Recognition of an endoribonuclease by a helical minibinder

An arginine on a helix of the target endoribonuclease offers a partner two things: a charged tip for a salt bridge and a long stem to lie against. Nearby are two aspartates, a patch of small nonpolar residues and a loop bearing a methionine. An 89-residue minibinder faces this site with two helices.

Target sequence: MNSHSLPGGAPHLRFINPTGLYDPAPNAYSHVVATAMPSRLVYVSGQGGENDKGQLAPDFGEQVRQALDNVVVALGAADAALADVAKLTVLVVDHNEARLQVWSAALRARWGMRPAPACTLIPVPRLALDGMLVEIEATALCRA

Starting binder sequence: DEDDDDEEEERLRRRLRKMEDSLDARFAEMVRLARKIIEMIREFRENGGKGSESELDKFRFLVRELEEMMEDYEENLKEYEELERRLYR

Folding the sequences together gives this model.
């Protein structure tokens, strides 16, 4: 059955790409993430690419990498890790396919060979603050 | 057949190249994170060795992330080396 979970993910999560859908791997996401186990649910508010001093690099890729670091910090506060992330929502200012490739490469570099979470990428005209180019919201499902 | 062996060898070479590119990208990300952690240490020292509890937690969480990335990298490197040995036996 083509509904089997992809290998390498957290044991309590199933990452599934049904054969009836196109292959999402080149764009660094999974179609479905599911759990059959009782789970502790963690929501992480959207994280921008600001550093410890509130500064935003002008480069989109640098903001993406910093935003992922900020997601790690936010998850840590709730005893969660990137491996627990089931779903991402990514907001991208002035999105285009070049920015899609930058995002996908950064996510793949960060997740390694682990299956990527489910993901929705949403182009937006701007985010809350001037200079923000990306915002990443995460939902994690942790072992109870 | 030698033609079948050549085709199989070429598929293996392509897989190895893709794995190498992936490993290089992950290594670069590990280096970036390590440099960020080193900068946090430098700032901590410049502040007289004092930091808030939340700043120490951020440091702790990023160090944990780097450790997990290193373990993943090491496992994937071993897989790459095993596959490479099949090619050059």
């Amino acid at each position: 059955m083509n509904s089997h979970s992809l290998p390498g993910g957290a044991p309590h999560l199933r990452f599934i790409n049904p054969t009836g859908l196109y292959d999402p791997a080149p764009n660094a996401y999974s179609h479905v993430v599911a759990t059959a186990m009782p789970s502790r649910l963690v929501y992480v508010s959207g994280q921008g690419g600001e550093n410890d001093k509130g500064q935003l690099a002008p480069d989109f890729g640098e903001q993406v990498r910093q935003a992922l670091d900020n997601v790690v910090v936010a998850l840590g506060a709730a005893d969660a890790a990137l491996a627990d992330v089931a779903k991402l929502t990514v907001l991208v200012v002035d999105h285009n396919e070049a920015r899609l490739q930058v995002w996908s490469a950064a996510l793949r570099a960060r997740w390694g060979m682990r299956p990527a979470p489910a993901c929705t990428l949403i182009p937006v005209p701007r985010l809350a603050l001037d200079g923000m180019l990306v915002e990443i919201e995460a939902t994690a499902l942790c072992r109870a | 057949d030698e033609d079948d062996d050549d085709e199989e060898e070429e598929r293996l070479r392509r897989r190895l190249r893709k794995m190498e590119d992936s490993l290089d990208a992950r290594f670069a990300e590990m280096v970036r994170l390590a440099r960020k952690i080193i900068e946090m240490i430098r700032e901590f020292r410049e502040n007289g060795g004092k930091g808030s509890e939340s700043e120490l937690d951020k440091f702790r969480f990023l160090v944990r992330e780097l450790e997990e990335m290193m373990e993943d990298y090491e496992e994937n490197l071993k897989e790459y080396e095993e596959l490479e040995r099949r090619l050059y036996r």

All structures and binding outcomes here are computed, and none has been checked by experiment. Each design is made from, and compared with, the baseline, meaning the best design so far.

1. Assessment of Lys58Tyr/Phe61Tyr places its predicted binding far below the baseline. On the binder's second helix, Lys58 forms a salt bridge with target Asp52 and touches Val73, while Phe61 covers target Val73, Gly76 and Ala77. With two tyrosines, no reliable binding arrangement emerges. The lost charge or the added hydroxyls could be responsible, and the starting design stays.

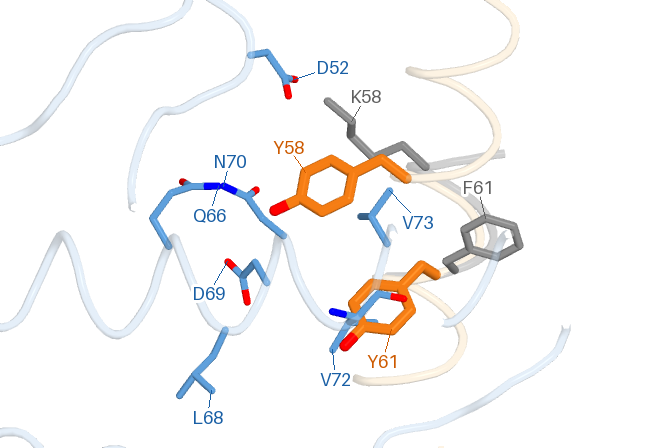
Lys58Tyr/Phe61Tyr is laid onto the earlier pose near target Asp52, Asp69 and Val73, with old side chains gray, new ones orange and target residues blue. Throughout, dashed lines are the polar contacts of just the one model drawn; some don't hold up in repeat predictions, and the text doesn't count them.

2. With Leu62Ala, the binder's predicted hold loosens greatly. Leu62, on the second helix, rests against target Asp69, Val72 and Val73, whereas the alanine variant cannot be placed with confidence. A methyl group is probably too short to reach the valines and shield them from water.

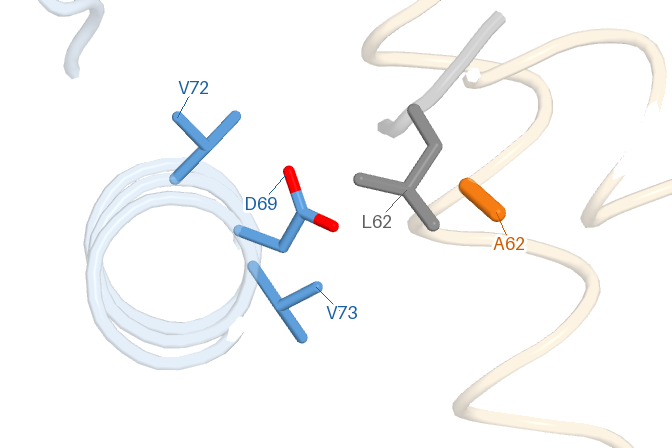
Leu62Ala is shown with target Asp69, Val72 and Val73.

3. The Arg17Tyr mutation enhances predicted affinity. Neither side chain at this first-helix position touches the target consistently, so the contacts do not explain the gain. Tyr17 is carried forward in the new baseline.

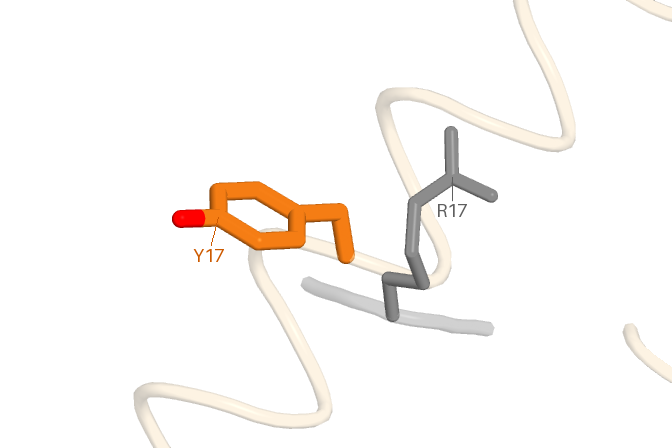
Arg17Tyr is shown with no target residue close enough to draw.

4. If we introduce Leu62Lys, we see far looser predicted binding. Leucine's contact with target Val72 and Val73 gives way to an ill-defined complex. Lysine has the length that alanine lacks, but burying its charge against valines is likely to be costly.

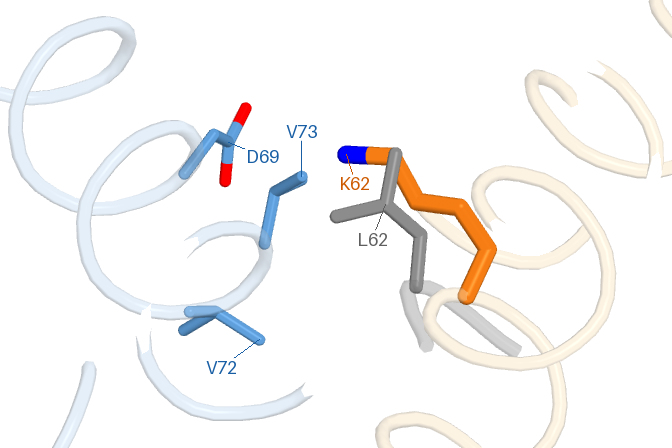
Leu62Lys is shown with target Asp69, Val72 and Val73.

5. Leu33Ile/Lys36Arg reads as a loss for predicted binding. On the first helix, Leu33 only grazes target Asp69, while Ile33 meets target Arg110. Arg36 keeps lysine's salt bridge to target Asp69 and adds one to Asp52, but gives up the hydrogen bond to target Gln66. Binder Leu62 also parts from target Val73. The extra ion pair seems not to repay the altered fit, and neither mutation is kept.

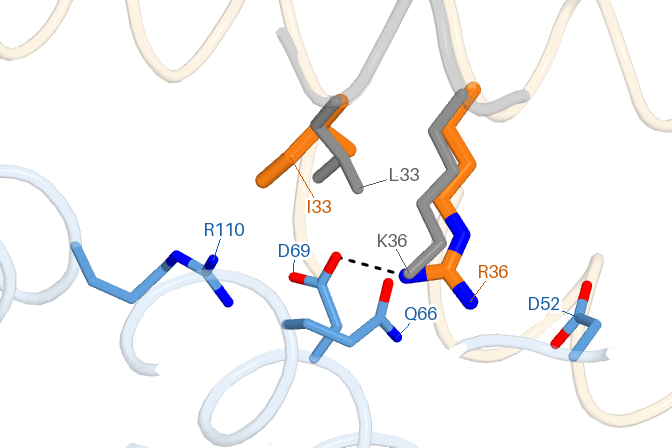
Leu33Ile/Lys36Arg is shown with target Asp52, Gln66, Asp69 and Arg110.

6. Once Phe61Val is introduced, the design is expected to be a weaker binder. The ring spans target Val73, Gly76 and Ala77, whereas valine reaches Val72 and Gly76. Packing is also lost between binder Lys58 and target Asp52, and between binder Glu65 and target Leu82. A broad ring plausibly covers the shallow surface at a glycine better than a short, branched group.

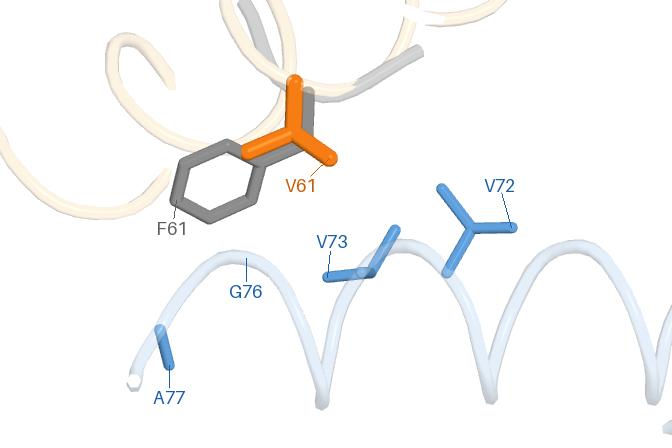
Phe61Val is shown with target Val72, Val73, Gly76 and Ala77.

7. Leu62Lys/Glu68Asp ranks far below the baseline in computed binding. Binder Leu62 lies on target Val72 and Val73, while Glu68, farther along the same helix, only brushes target Ala81. The variant has no dependable placement. Since Leu62Lys does this alone, little can be learned about Asp68.

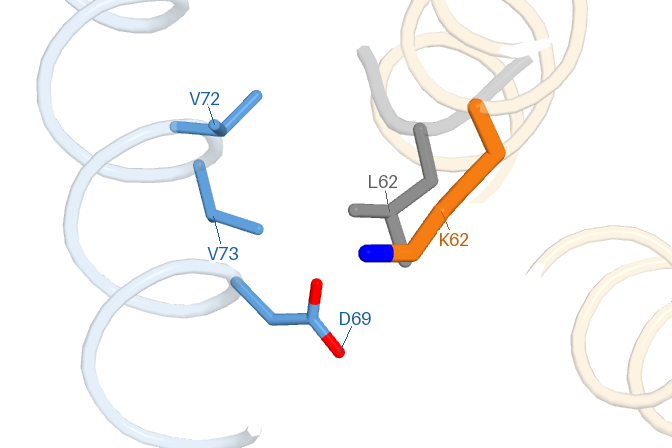
The Leu62Lys mutation is shown beside target Asp69, Val72 and Val73.

8. With Glu29Arg, the modelled hold on the target loosens sharply. Glu29, on the first helix, lies against target Arg110 and forms a salt bridge with it, despite the like charge of target Asp69 nearby. Charge reversal leaves the binding geometry uncertain, presumably because attraction to that arginine becomes repulsion.

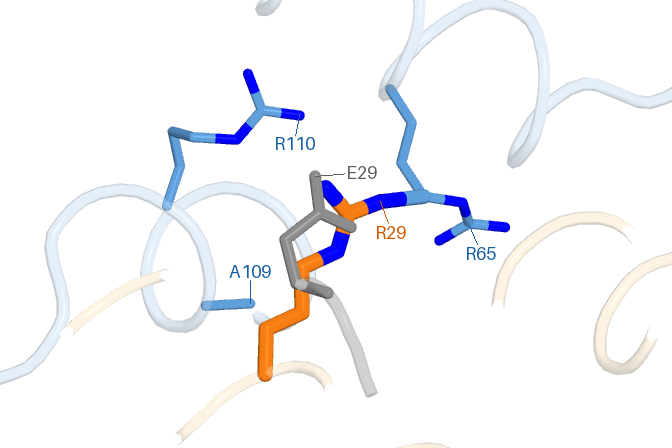
Glu29Arg is shown with target Arg65, Ala109 and Arg110.

9. The Arg26Lys/Lys58Ile pair greatly reduces predicted affinity. Arg26, on the first helix, hydrogen-bonds to the backbone of target Ala109 and Arg110 and touches Trp111 and Gly112. Binder Lys58 pairs with target Asp52. No convincing complex remains. Isoleucine cannot make that salt bridge, although either mutation may contribute.

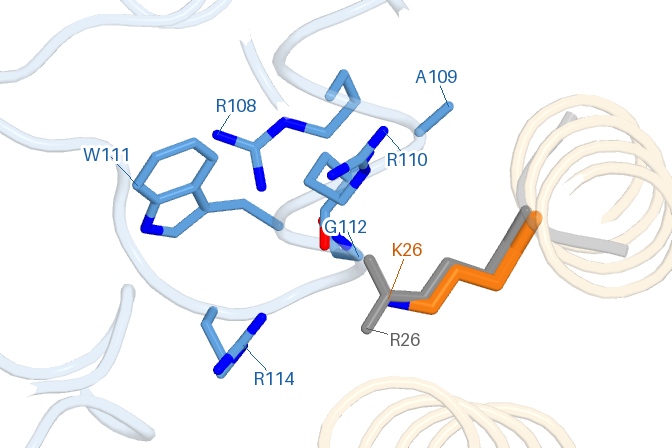
Arg26Lys is laid onto the earlier pose near target Ala109, Arg110, Trp111 and Gly112.

10. If we introduce Glu29Asn/Lys36Arg, much looser binding is predicted. In the baseline, binder Glu29 pairs with target Arg110, and binder Lys36 with target Gln66 and Asp69. The variant finds no clear position on the target. Neutral asparagine cannot replace an ion pair, but its effect is not separated from that of Arg36.

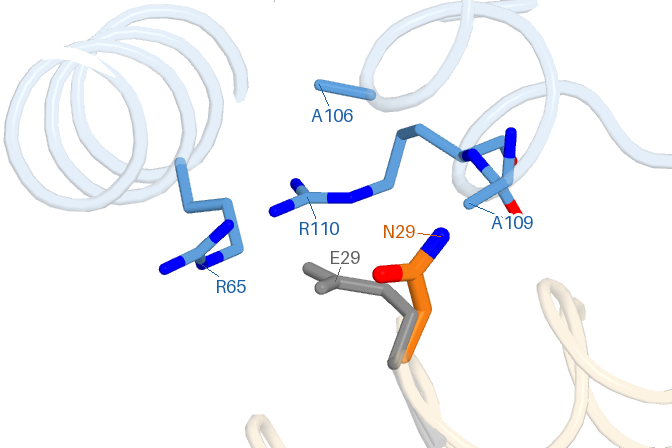
Glu29Asn is laid onto the earlier pose near target Arg65, Ala109 and Arg110.

11. Lys58Ala amounts to a large loss for computed binding. It removes both the amine that pairs with target Asp52 and the stem that lies along target Val73, and the complex is no longer well defined. This suggests that losing the lysine could by itself account for designs 1 and 9.

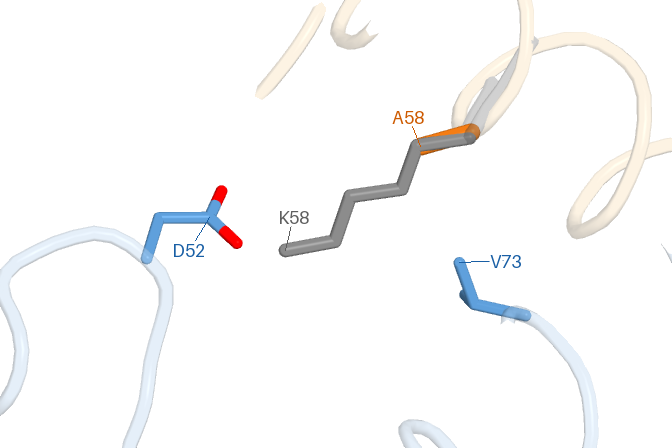
Lys58Ala is laid onto the earlier pose near target Asp52 and Val73.

12. Once Ala25Glu/Glu29Asp is introduced, the design becomes a far weaker binder in the prediction. On the first helix, Ala25 sits against target Ala109 and Glu29 reaches target Arg110, but the variant's contacts cannot be reliably assigned. Glutamate may crowd the alanine's place, or the shorter aspartate may fall short of the arginine.

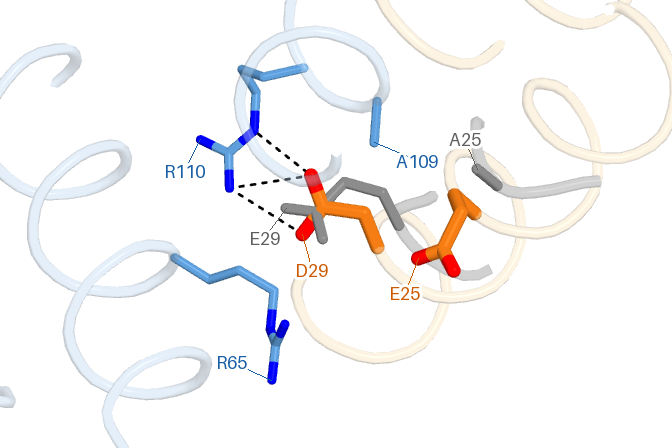
Ala25Glu/Glu29Asp is shown with target Arg65, Ala109 and Arg110.

13. Assessment of Phe61Trp/Met69Tyr puts its expected binding far below the baseline. On the second helix, Phe61 covers the patch around target Gly76, and Met69 leans on target Arg110. The larger rings yield no trustworthy arrangement. Either may be too bulky or rigid for its place.

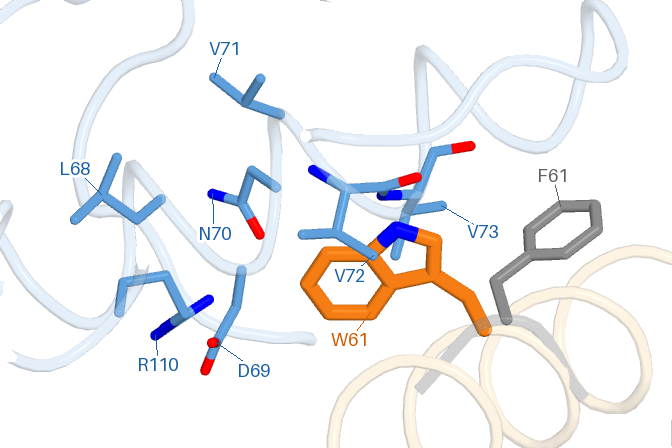
Phe61Trp is laid onto the earlier pose near target Asp69, Val72, Val73 and Arg110.

14. With Arg26Gln/Asp72Tyr, the predicted hold tightens. Binder Gln26 gives up arginine's backbone hydrogen bonds and touches only target Gly112, but it removes a positive charge near target Arg114. On the second helix, Asp72 merely touches that arginine, whereas Tyr72 lies across target Gly112, Met113 and Arg114 and hydrogen-bonds to the backbone of the latter two. Binder Leu23 also meets target Met113, and binder Glu65 gains a salt bridge to target Arg110. Better loop coverage and less repulsion may both help, and both mutations enter the baseline.

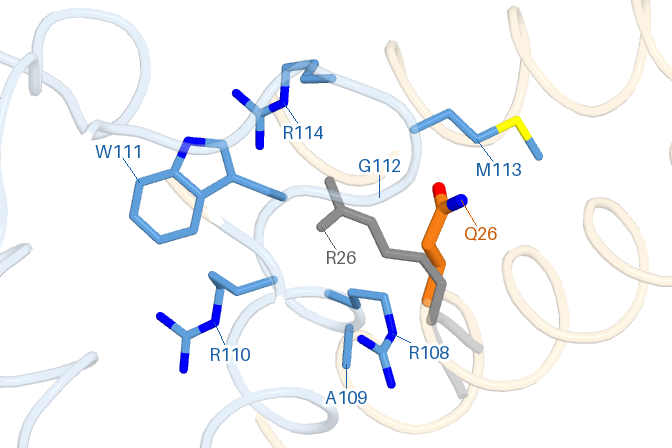
Arg26Gln is shown with the target stretch from Arg108 to Arg114.

15. The Glu43Asp/Phe61Arg pair strongly reduces modelled affinity. On the first helix, Asp43 escapes glutamate's closeness to the like charge of target Asp52. Binder Arg61 keeps the ring's partners and adds a hydrogen bond to the backbone of target Val73, while binder Glu65 loses target Leu82. A charge on the nonpolar patch is the likelier cause, though it is not tested alone.

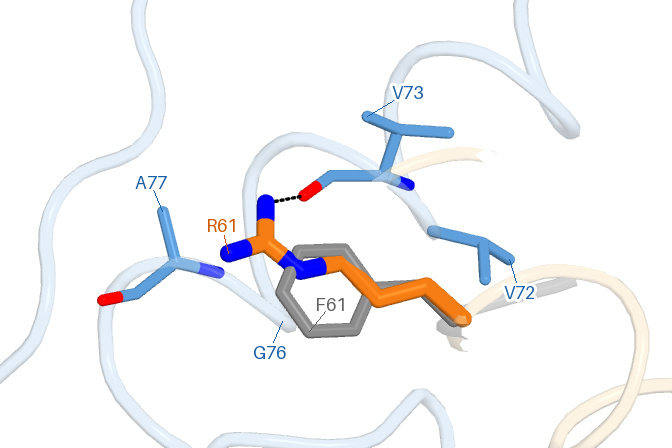
Phe61Arg is shown with target Val72, Val73, Gly76 and Ala77.

16. If we introduce Lys36Asn/Met69Ile, we can expect far looser binding. Binder Lys36 links target Gln66 and Asp69, binder Met69 rests on target Arg110, and replacing both leaves the docking unresolved. Asparagine lacks lysine's reach and charge, and branched isoleucine may follow the arginine's stem less well than methionine.

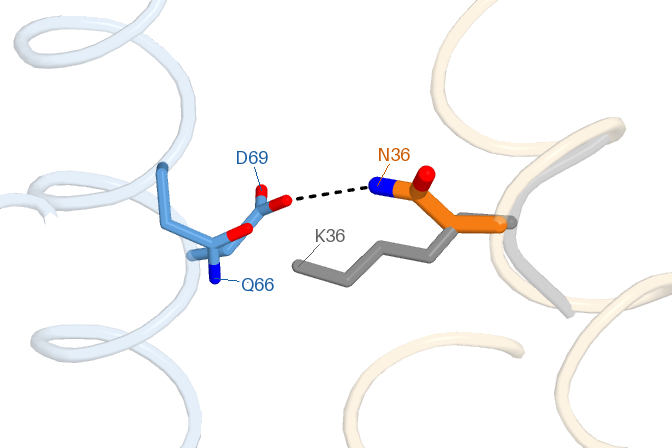
Lys36Asn is shown with target Gln66 and Asp69.

17. Phe61Met/Glu65Asp stands as a heavy loss for predicted binding. Binder Met61 retains target Val73 and Gly76 but not Ala77. One turn along, Asp65 keeps glutamate's contact with target Val72 and its salt bridge to Arg110, but loses target Leu82 and sits near the like charge of Asp69. Thinner packing and added repulsion may both count.

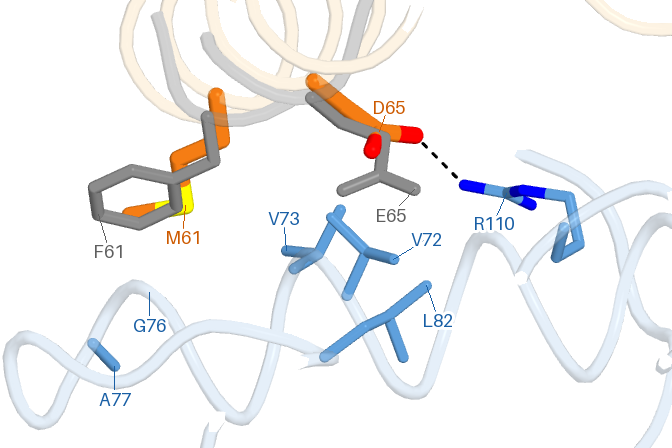
Phe61Met/Glu65Asp is shown with target Val72, Val73, Gly76, Ala77, Leu82 and Arg110.

18. Once Ser22Val/Asn76Asp is introduced, the design is predicted to be a tighter binder. On the first helix, Val22 extends serine's contact with target Met113 to Arg108 and Gly112. On the second, Asp76 still touches target Met113, and adds a hydrogen bond to its backbone and a salt bridge to target Arg114. Binder Gln26, Glu29 and Tyr72 gain packing against target Ala109, Arg65 and Trp111 respectively, while binder Leu23 and Lys58 lose theirs against target Met113 and Asp52. Both mutations appear to suit the loop, and they are kept together.

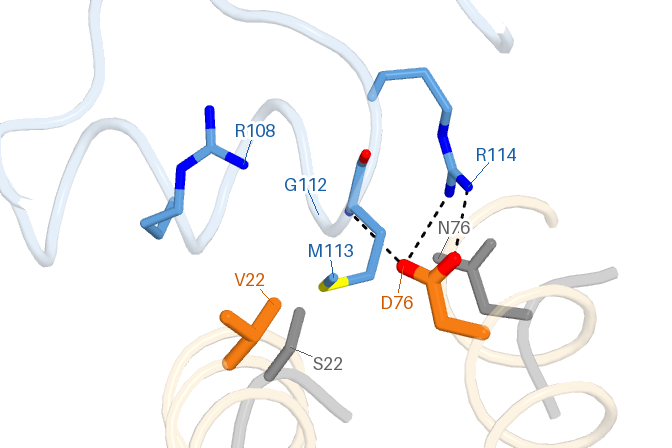
Ser22Val/Asn76Asp is shown with target Arg108, Gly112, Met113 and Arg114.

Design 18 is the best overall. It carries Arg17Tyr/Ser22Val/Arg26Gln/Asp72Tyr/Asn76Asp, has a confidently modelled interface, and is predicted to bind far better than the start.

Final binder sequence: DEDDDDEEEERLRRRLYKMEDVLDAQFAEMVRLARKIIEMIREFRENGGKGSESELDKFRFLVRELEEMMEYYEEDLKEYEELERRLYR

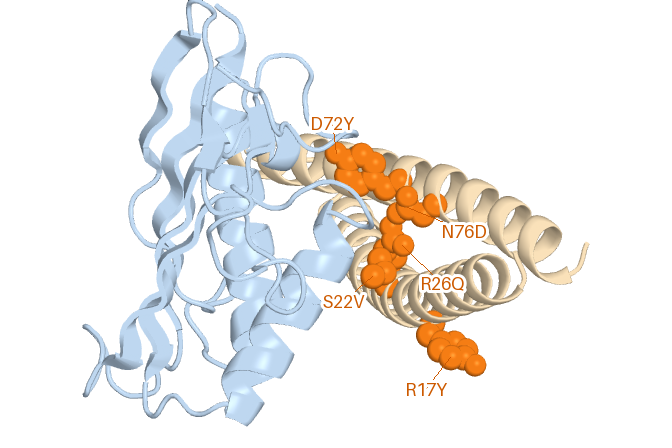
The whole final complex shows the target in pale blue and the binder in pale orange, with side chains that differ from the start as orange spheres.

The predictions favor a nonpolar center, with binder Phe61 and Leu62 covering the patch around target Val73 and Gly76. Around it they favor long, complementary charges: binder Lys58 for target Asp52, binder Glu29 for target Arg110 and, on the weaker evidence of paired mutations, binder Lys36 and Glu65 for target Asp69 and Arg110 respectively. At the target loop from Gly112 to Arg114, they favor neutral Gln26 with aromatic Tyr72, and nonpolar Val22 with acidic Asp76. Binder Tyr17 helps for no evident reason at the interface. They disfavor smaller or charged side chains at binder positions 61 and 62, loss of the lysine at 58, and charge reversal at 29.